Substitutions in a minibinder against 7,8-dihydroneopterin aldolase

The target is 7,8-dihydroneopterin aldolase from Actinomycetes.

Target sequence: MDKIILTGISAVGFHGVHDFERKNGQSFSVDVEIGLDLSKAGKNDELNQTIDYSLVVGMVINILTGPPVNLIEKVAELISEDILKNFMQAKSVSVVIHKPEAPVGAQILDVAVRIERVR

Starting binder sequence: SKKLKKQIKRFKERLDYLEEYADELTAQINQVEEAMEAIEDSDDPDSEEGKEEYEEYEEQLAQLKQNRKIVEDMLKKVEKNLKRAEKELKKAQ

The predicted pose of the binder on its target:
């Protein structure tokens, strides 16, 4: 299945269970893959036959910078729900959210969750 | 704080971008609506070619309007977050 791929959408957000996360914030990044048929858009060169990825980037940033939630799993869920709600062309969405500064009591390069949702 | 001022600057930049994009979408919607009106006012609006062209414009118009609605919803969210951030900055001063 054809995919639109967005990598490294980043913002400071306040998601997390700890008070210092809610007060100080931290950097999050998101990768999105959207499954849809791109054959018509590729043949006809028409924007209305695909999903405008600039809108998807904006949705992701709004959630990252929006009201804080506890779990990065919830952030990923909100992103997938928003994409599927607003773009009926989307047949599937994969969201990876990265929290490299997660307070885990050790040095680690990254903490990430991946979710996949289908229509 | 410094982090809060940076976030406010980014919200303002996103508002400018989204407002400009909304204006562009409105201009495109107007252009498509004018093209559809020209077909309606033509000598043979119900010809096979006229009907097919009109239907293509209808699909384009529906997508443009949906995209404009998405941008308008984003603007509301960014404005709300900006107001909250500005209020927090004022308290810290």
């Amino acid at each position: 299945m054809d995919k639109i791929i967005l990598t490294g959408i980043s913002a400071v957000g306040f998601h997390g269970v700890h008070d210092f996360e809610r007060k100080n914030g931290q950097s999050f990044s998101v990768d999105v893959e959207i499954g849809l048929d791109l054959s018509k858009a590729g043949k006809n060169d028409e924007l209305n036959q695909t999903i405008d990825y600039s809108l998807v980037v904006g949705m992701v940033i709004n959630i990252l910078t929006g009201p804080p939630v506890n779990l990065i799993e919830k952030v990923a869920e909100l992103i997938s729900e928003d994409i599927l709600k607003n773009f009926m062309q989307a047949k599937s969405v994969s969201v990876v959210i990265h929290k490299p500064e997660a307070p885990v009591g050790a040095q680690i390069l990254d903490v990430a969750v991946r979710i996949e949702r289908v229509r | 704080s410094k982090k809060l001022k940076k976030q406010i600057k980014r919200f303002k930049e996103r508002l400018d971008y989204l407002e400009e994009y909304a204006d562009e979408l409105t201009a495109q919607i107007n252009q498509v609506e004018e093209a559809m009106e020209a077909i309606e006012d033509s000598d043979d609006p119900d010809s096979e070619e006229g009907k097919e062209e009109y239907e293509e414009y209808e699909e384009q118009l529906a997508q443009l309007k949906q995209n404009r609605k998405i941008v308008e919803d984003m603007l509301k969210k960014v404005e709300k977050n900006l107001k909250r951030a500005e209020k927090e900055l004022k308290k810290a001063q």

Every structure and binding outcome here is a computed prediction, not a measurement.

We begin with N to A at position 67 and K to R at position 77, in the binder's second helix. N67 rests against target L55, while K77 grazes target N62 and D82. Is this variant an upgrade or a downgrade for binding? A predicted downgrade. R77 forms a salt bridge with target D82, but A67 hardly reaches target L55, and binder I70 loses target M59. The lost packing may outweigh the new charge pair, so the starting sequence remains our working design.

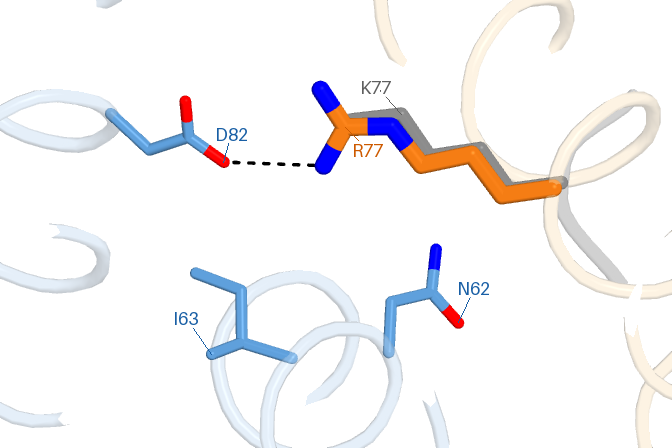
K to R at position 77, with the old side chain gray, the new one orange, and target N62, I63 and D82 blue. The close-ups each come from a single predicted structure, whose polar contacts are dashed; the description keeps to bonds found in a majority of the models.

Now take Q to R at position 7, R to N at position 14 and I to K at position 70. In the first helix, Q7 brushes target V12 and F14, and R14 contacts target G58, I61 and N62. I70 nestles among target L55, M59, N86 and F87. True or false: these substitutions cost binding. True, and the predicted loss is large. No reliable bound arrangement emerges. A charge in the largely hydrophobic site at position 70 is one plausible cause.

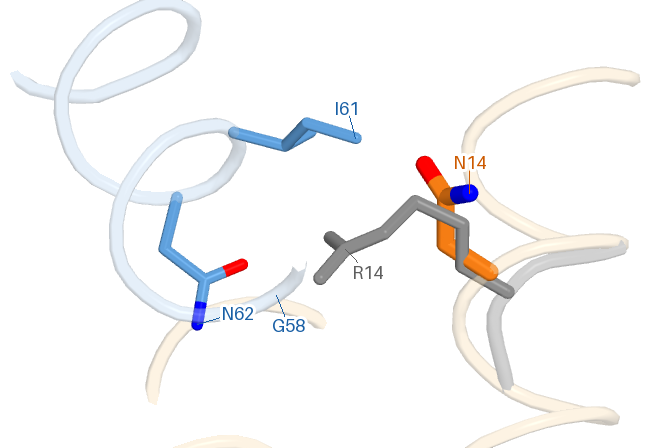
R to N at position 14, overlaid on the earlier design's pose, with target G58, I61 and N62.

Binder K3, early in the first helix, hydrogen bonds to the backbone of target N24. Is binding better after K to R at position 3, or not? Not better; the prediction is essentially unchanged, and we keep lysine. Arginine also reaches the backbone of target G25, but this extra bond to a loop seems to add little.

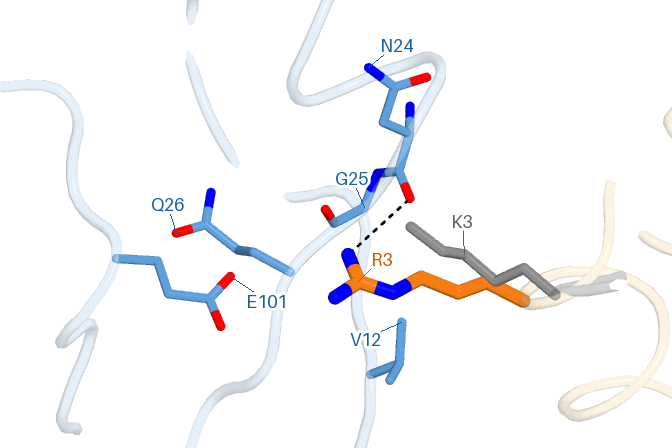
K to R at position 3, with target V12, N24, G25, Q26 and E101.

Help me judge K to R at position 69, where the second-helix lysine has no lasting target contact. Is this a better binder than the working design? No, the two are predicted to be on par, so lysine stays. Arginine finds no partner either, which probably explains the tie.

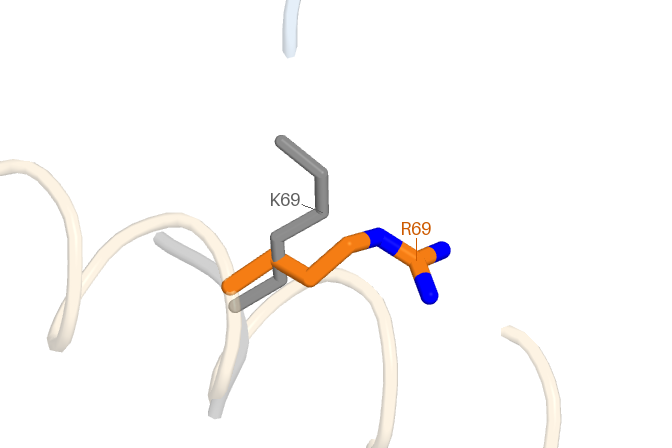
K to R at position 69, with no target residue near enough to draw.

Consider N to R at position 67 with I to W at position 70. Both original residues lie against target L55, and I70 also meets target M59, N86 and F87. Does the pair strengthen the binder's hold? No, predicted binding gets far weaker, and the binder cannot be placed with confidence. These larger side chains may crowd the site, though we cannot separate their effects.

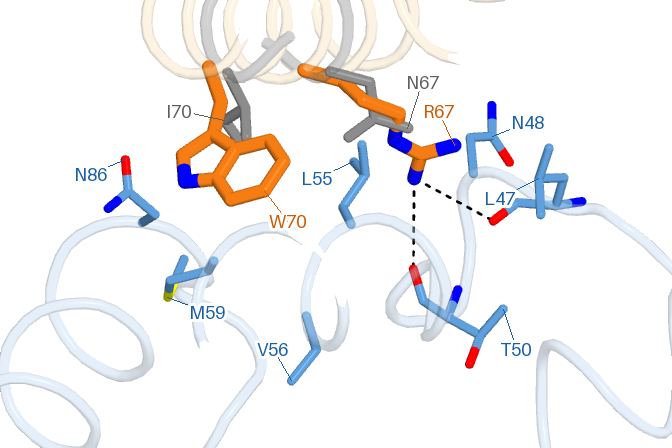
I to W at position 70 and N to R at position 67, with target L47, N48, T50, L55, V56, M59 and N86.

Suppose we introduce L to F at position 18, L to Y at position 25 and M to L at position 74. Neither first-helix leucine steadily touches the target, while M74, in the second helix, covers target L55, G58 and M59. Should we expect improvement? Yes, better binding is expected, and all three enter the working design.

F18 settles over target G58, where the absence of a side chain probably leaves room for a ring. Y25 hydrogen bonds to target D52, and binder Y21 gains packing against target D52 and S54. L74 keeps methionine's contacts and bonds through its own backbone to target N62. Broader coverage of this target helix likely helps, but the credit belongs to the group.

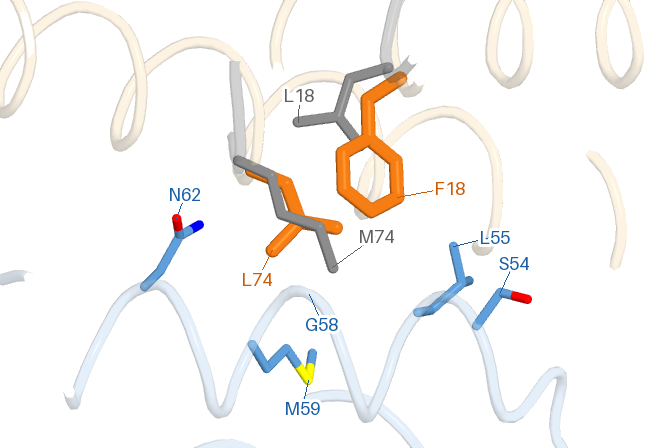
M to L at position 74 and L to F at position 18, with target S54, L55, G58, M59 and N62.

Next come R to Q at position 14, Y to E at position 21 and R to L at position 84. R14 contacts target G58, I61 and N62; Y21 contacts target D52, S54 and L55; and R84, in the second helix, leans on target P67. Upgrade or downgrade? A steep predicted downgrade. Q14 keeps only target I61, L84 disengages, and binder L74 loses some contacts. E21 bonds to target S54 but brings negative charge beside target D52, so repulsion probably contributes.

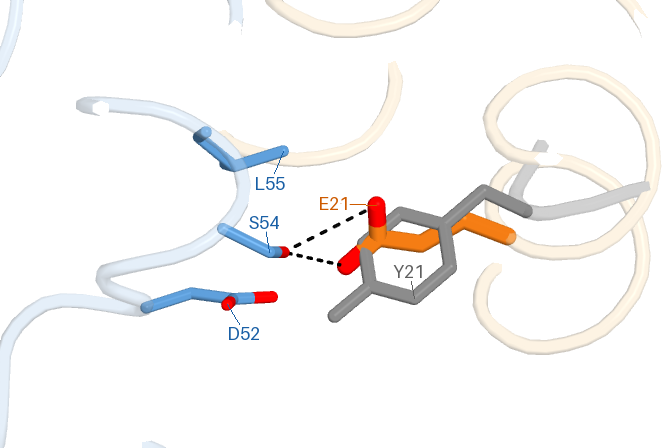
Y to E at position 21, with target D52, S54 and L55.

Binder V71, in the second helix, only skims target L55. True or false: V to A at position 71 costs binding. False; predicted binding is retained, though without a gain we keep valine. Alanine skims the same residue, suggesting that this position carries little load. Elsewhere, binder Q7 picks up a hydrogen bond to the backbone of target V12.

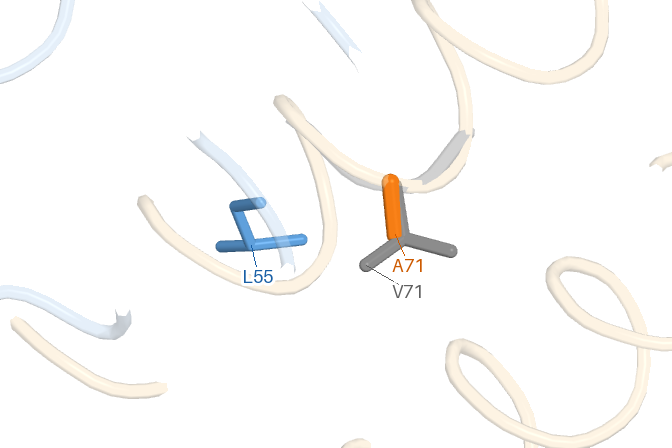
V to A at position 71, with target L55.

In the working design, binder K77 forms a salt bridge with target D82. Is binding better after K to G at position 77, or not? Better, the prediction says, and we carry glycine forward. The bridge disappears and G77 scarcely meets target N62, but binder N81 gains a hydrogen bond to target T65. Glycine usually destabilizes helices, yet here it may let the next turn settle more favorably against the target.

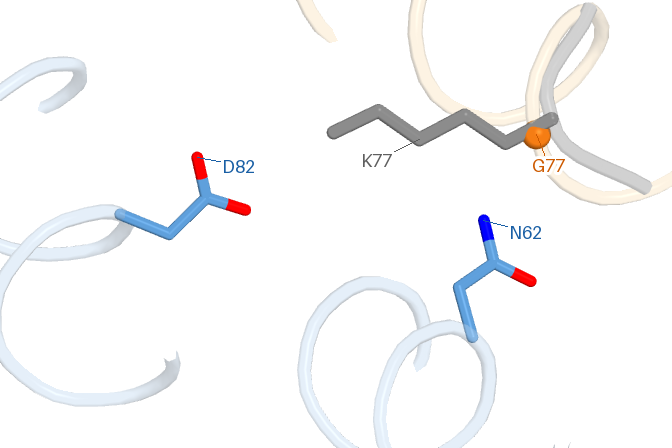
K to G at position 77, with target N62 and D82.

What is your verdict on F to L at position 11, where the first-helix ring lies against target T65: does it beat the working design? Yes, it is the better predicted binder, and we adopt it. L11 still meets T65. Binder K3 gains a salt bridge with target E101, and binder L4 and Q7 meet target F14 and T65, respectively. Binder Q63 and Q66 lose hydrogen bonds to target Q89 and N86. The smaller side chain may let the start of the helix sit closer.

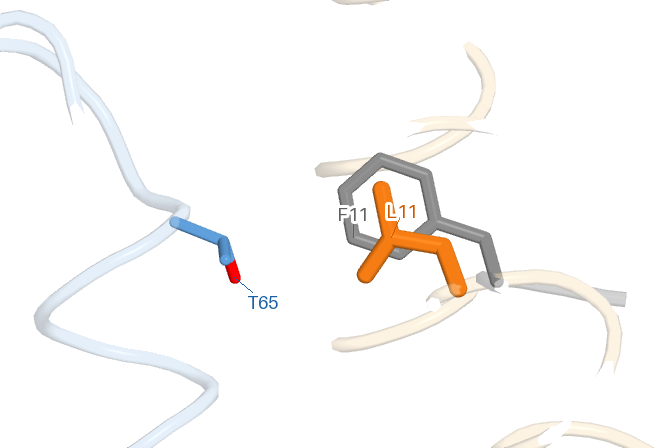
F to L at position 11, with target T65.

Take K to P at position 3, L to F at position 11 and R to V at position 84. K3 pairs with target E101, L11 touches target T65, and R84 holds target T65, G66 and P67. Does this strengthen the hold? No, modelled binding weakens. P3 and V84 have no lasting partners, and although F11 still meets T65, binder L4 and Q7 lose contacts. Restoring phenylalanine probably contributes, given the previous variant, but the other substitutions may too.

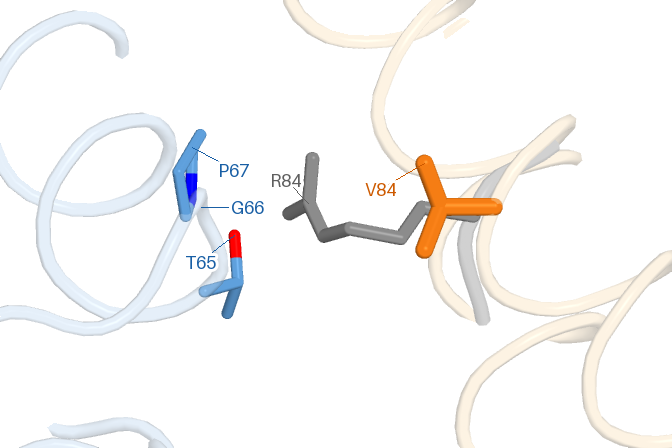
R to V at position 84, with target T65, G66 and P67.

Binder E59, in the second helix, makes no sustained target contact. If we introduce E to D at position 59, should the binder improve? No, expect no meaningful change, and glutamate stays. Binder K3 gains contact with target V12, but the shorter acid remains unengaged, probably too far away to matter.

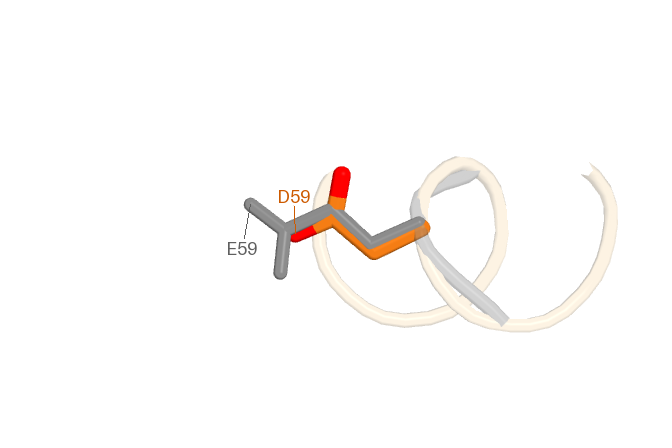
E to D at position 59, with no target residue near enough to draw.

Now try L to Y at position 74 and R to T at position 84. L74 fits against target L55, G58 and M59 and bonds to N62. R84 bonds to the target backbone at T65 and G66 and lies along P67. Is the variant an upgrade or a downgrade? A large predicted downgrade, with no dependable placement to inspect. Tyrosine may be too bulky for its site, threonine too short to reach the loop, or both.

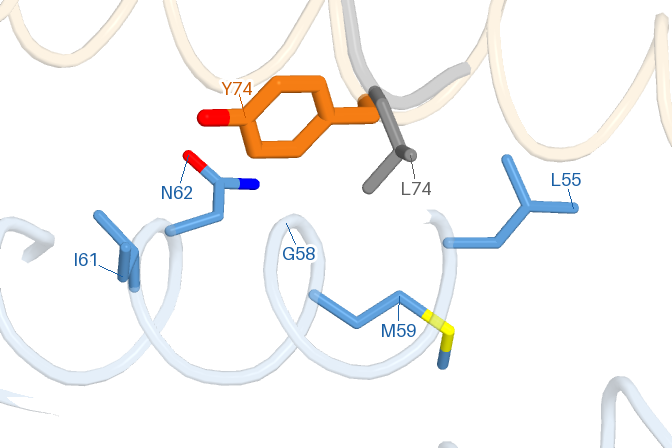
L to Y at position 74, with target L55, G58, M59, I61 and N62.

Neither binder R10, in the first helix, nor E56, in the second, has a steady target partner. True or false: R to F at position 10 with E to N at position 56 costs binding. False; predicted binding improves, and both join the working design. F10 lies against target A11 and I61, and binder K3 adds contact with target V12. Since N56 remains unengaged, the new hydrophobic contact is the likelier cause, although it is not tested alone.

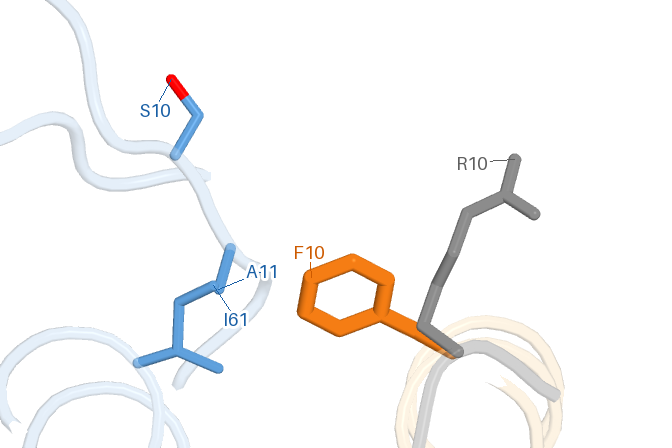
R to F at position 10, with target S10, A11 and I61.

Along the second helix, binder K69 still lacks a partner and V78 just brushes target N62. Is binding better after K to R at position 69 and V to G at position 78, or not? It is predicted to be about the same, so neither is kept. R69 stays free, G78 still brushes N62, and binder I70 regains target M59. Both substituted positions appear peripheral.

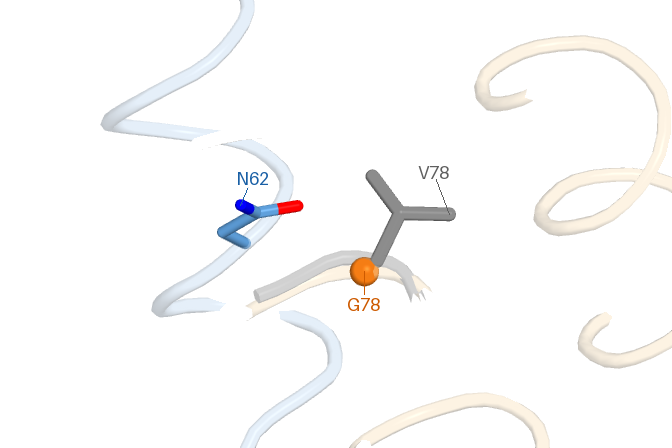
V to G at position 78, with target N62.

Check this one with me: Y to Q at position 17, Y to I at position 21 and R to I at position 84. In the first helix, Y17 hydrogen bonds to target S54, and Y21 bonds to target D52 while covering S54 and L55. R84 holds target T65 through P67. Is this a better binder than the working design? No, it is predicted to be poorer. Q17 and I84 lose their partners, and I21 only grazes S54 and L55. New packing by binder F10 on target T65 and binder V71 on target L55 apparently cannot compensate.

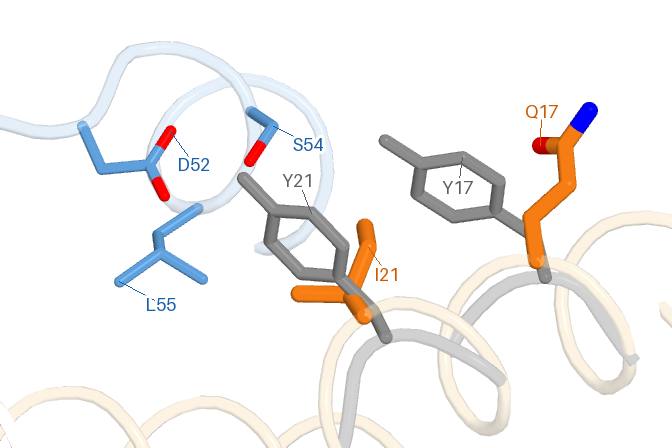
Y to I at position 21 and Y to Q at position 17, with target D52, S54 and L55.

Consider R to D at position 14, Q to N at position 60 and L to M at position 74. R14 now rests on target I61, second-helix Q60 grazes target N48, and L74 contacts target L55, G58, M59 and N62. Do these tighten the hold? No, computed binding falls sharply. D14 hardly reaches I61 or N62, N60 still grazes N48, and M74 misses L55. Binder F10 loses target A11, and binder Y17 loses target S54. Methionine serves in the starting design, so the short acid at position 14 is the stronger suspect, though unproven.

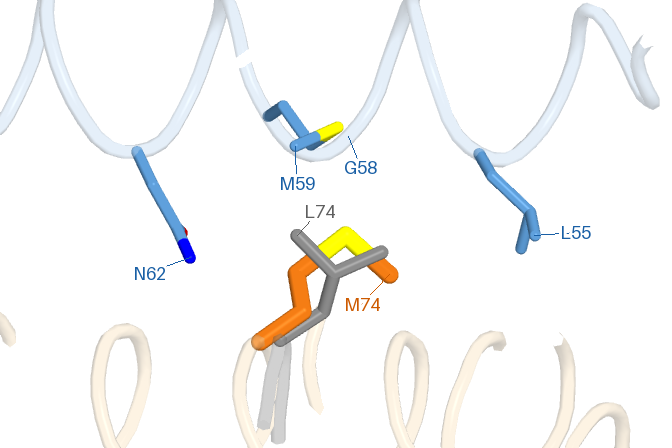
L to M at position 74, with target L55, G58, M59 and N62.

Suppose we make F to Q at position 18, N to V at position 67 and L to E at position 74. F18 covers target G58, N67 meets target L55, and L74 touches both, plus target M59 and N62. Should we expect improvement? No, expect a large decline. Q18 disengages, V67 only skims L55, and E74 loses M59. Binder Y17 and Y25 also lose their hydrogen bonds. Polar side chains probably suit this hydrophobic center poorly, since burying them means giving up water.

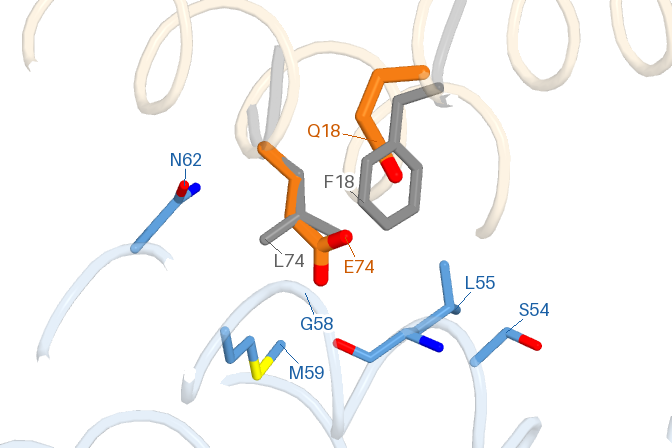
L to E at position 74 and F to Q at position 18, with target S54, L55, G58, M59 and N62.

Binder N81 rests against target T65, bonding to its side chain and to the target backbone at N62 and T65. Is N to D at position 81 an upgrade or a downgrade? A large predicted downgrade. D81 keeps only the side-chain bond, and distant binder K3 and L4 lose their contacts, although binder R14 and I70 regain some. The likely reason is that asparagine can donate hydrogen bonds to backbone carbonyls, whereas charged aspartate, despite its similar shape, cannot.

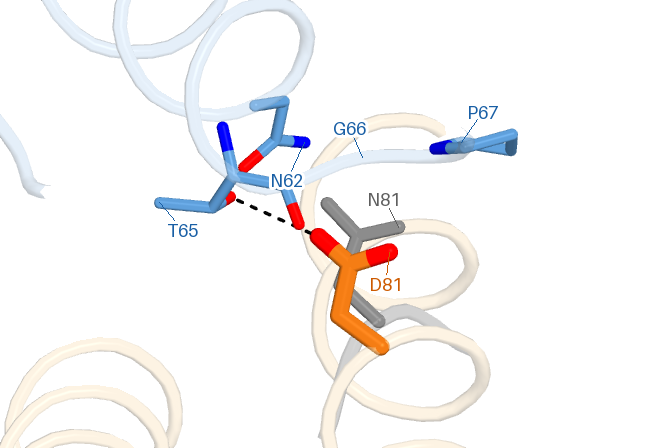
N to D at position 81, with target N62, T65, G66 and P67.

The best design overall carries R to F at position 10, F to L at position 11, L to F at position 18, L to Y at position 25, E to N at position 56, M to L at position 74 and K to G at position 77. It is predicted to bind far better than the start, with a confidently modelled interface.

Final binder sequence: SKKLKKQIKFLKERLDYFEEYADEYTAQINQVEEAMEAIEDSDDPDSEEGKEEYENYEEQLAQLKQNRKIVEDLLKGVEKNLKRAEKELKKAQ

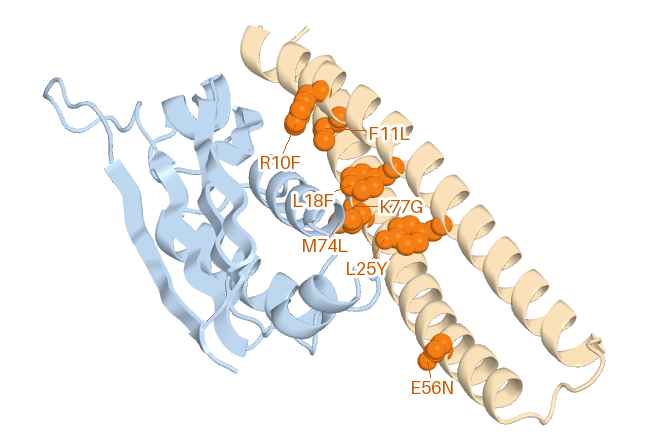
The final complex, with the target pale blue, the binder pale orange and side chains that differ from the start as orange spheres.

So what does this target want? The predictions favor hydrophobic coverage of the target helix bearing L55, G58, M59 and I61, supplied by rings at binder positions 10 and 18 and aliphatic side chains at 70 and 74. Beside target T65, they prefer leucine to phenylalanine at binder position 11. Around this center they favor well-placed polar groups: binder tyrosines 17, 21 and 25 facing target D52 and S54, and binder N81 and R84 donating hydrogen bonds to the target backbone between N62 and G66. They also favor keeping binder R14 and N67, and prefer glycine to a salt-bridging lysine at position 77.

The predictions argue against acids at binder positions 14, 21 and 81, charge or large rings at 70 and 74, and shorter side chains at 84. The preferences at 11, 77 and 81 rest on single substitutions, while the others are inferred from combined changes and are less certain.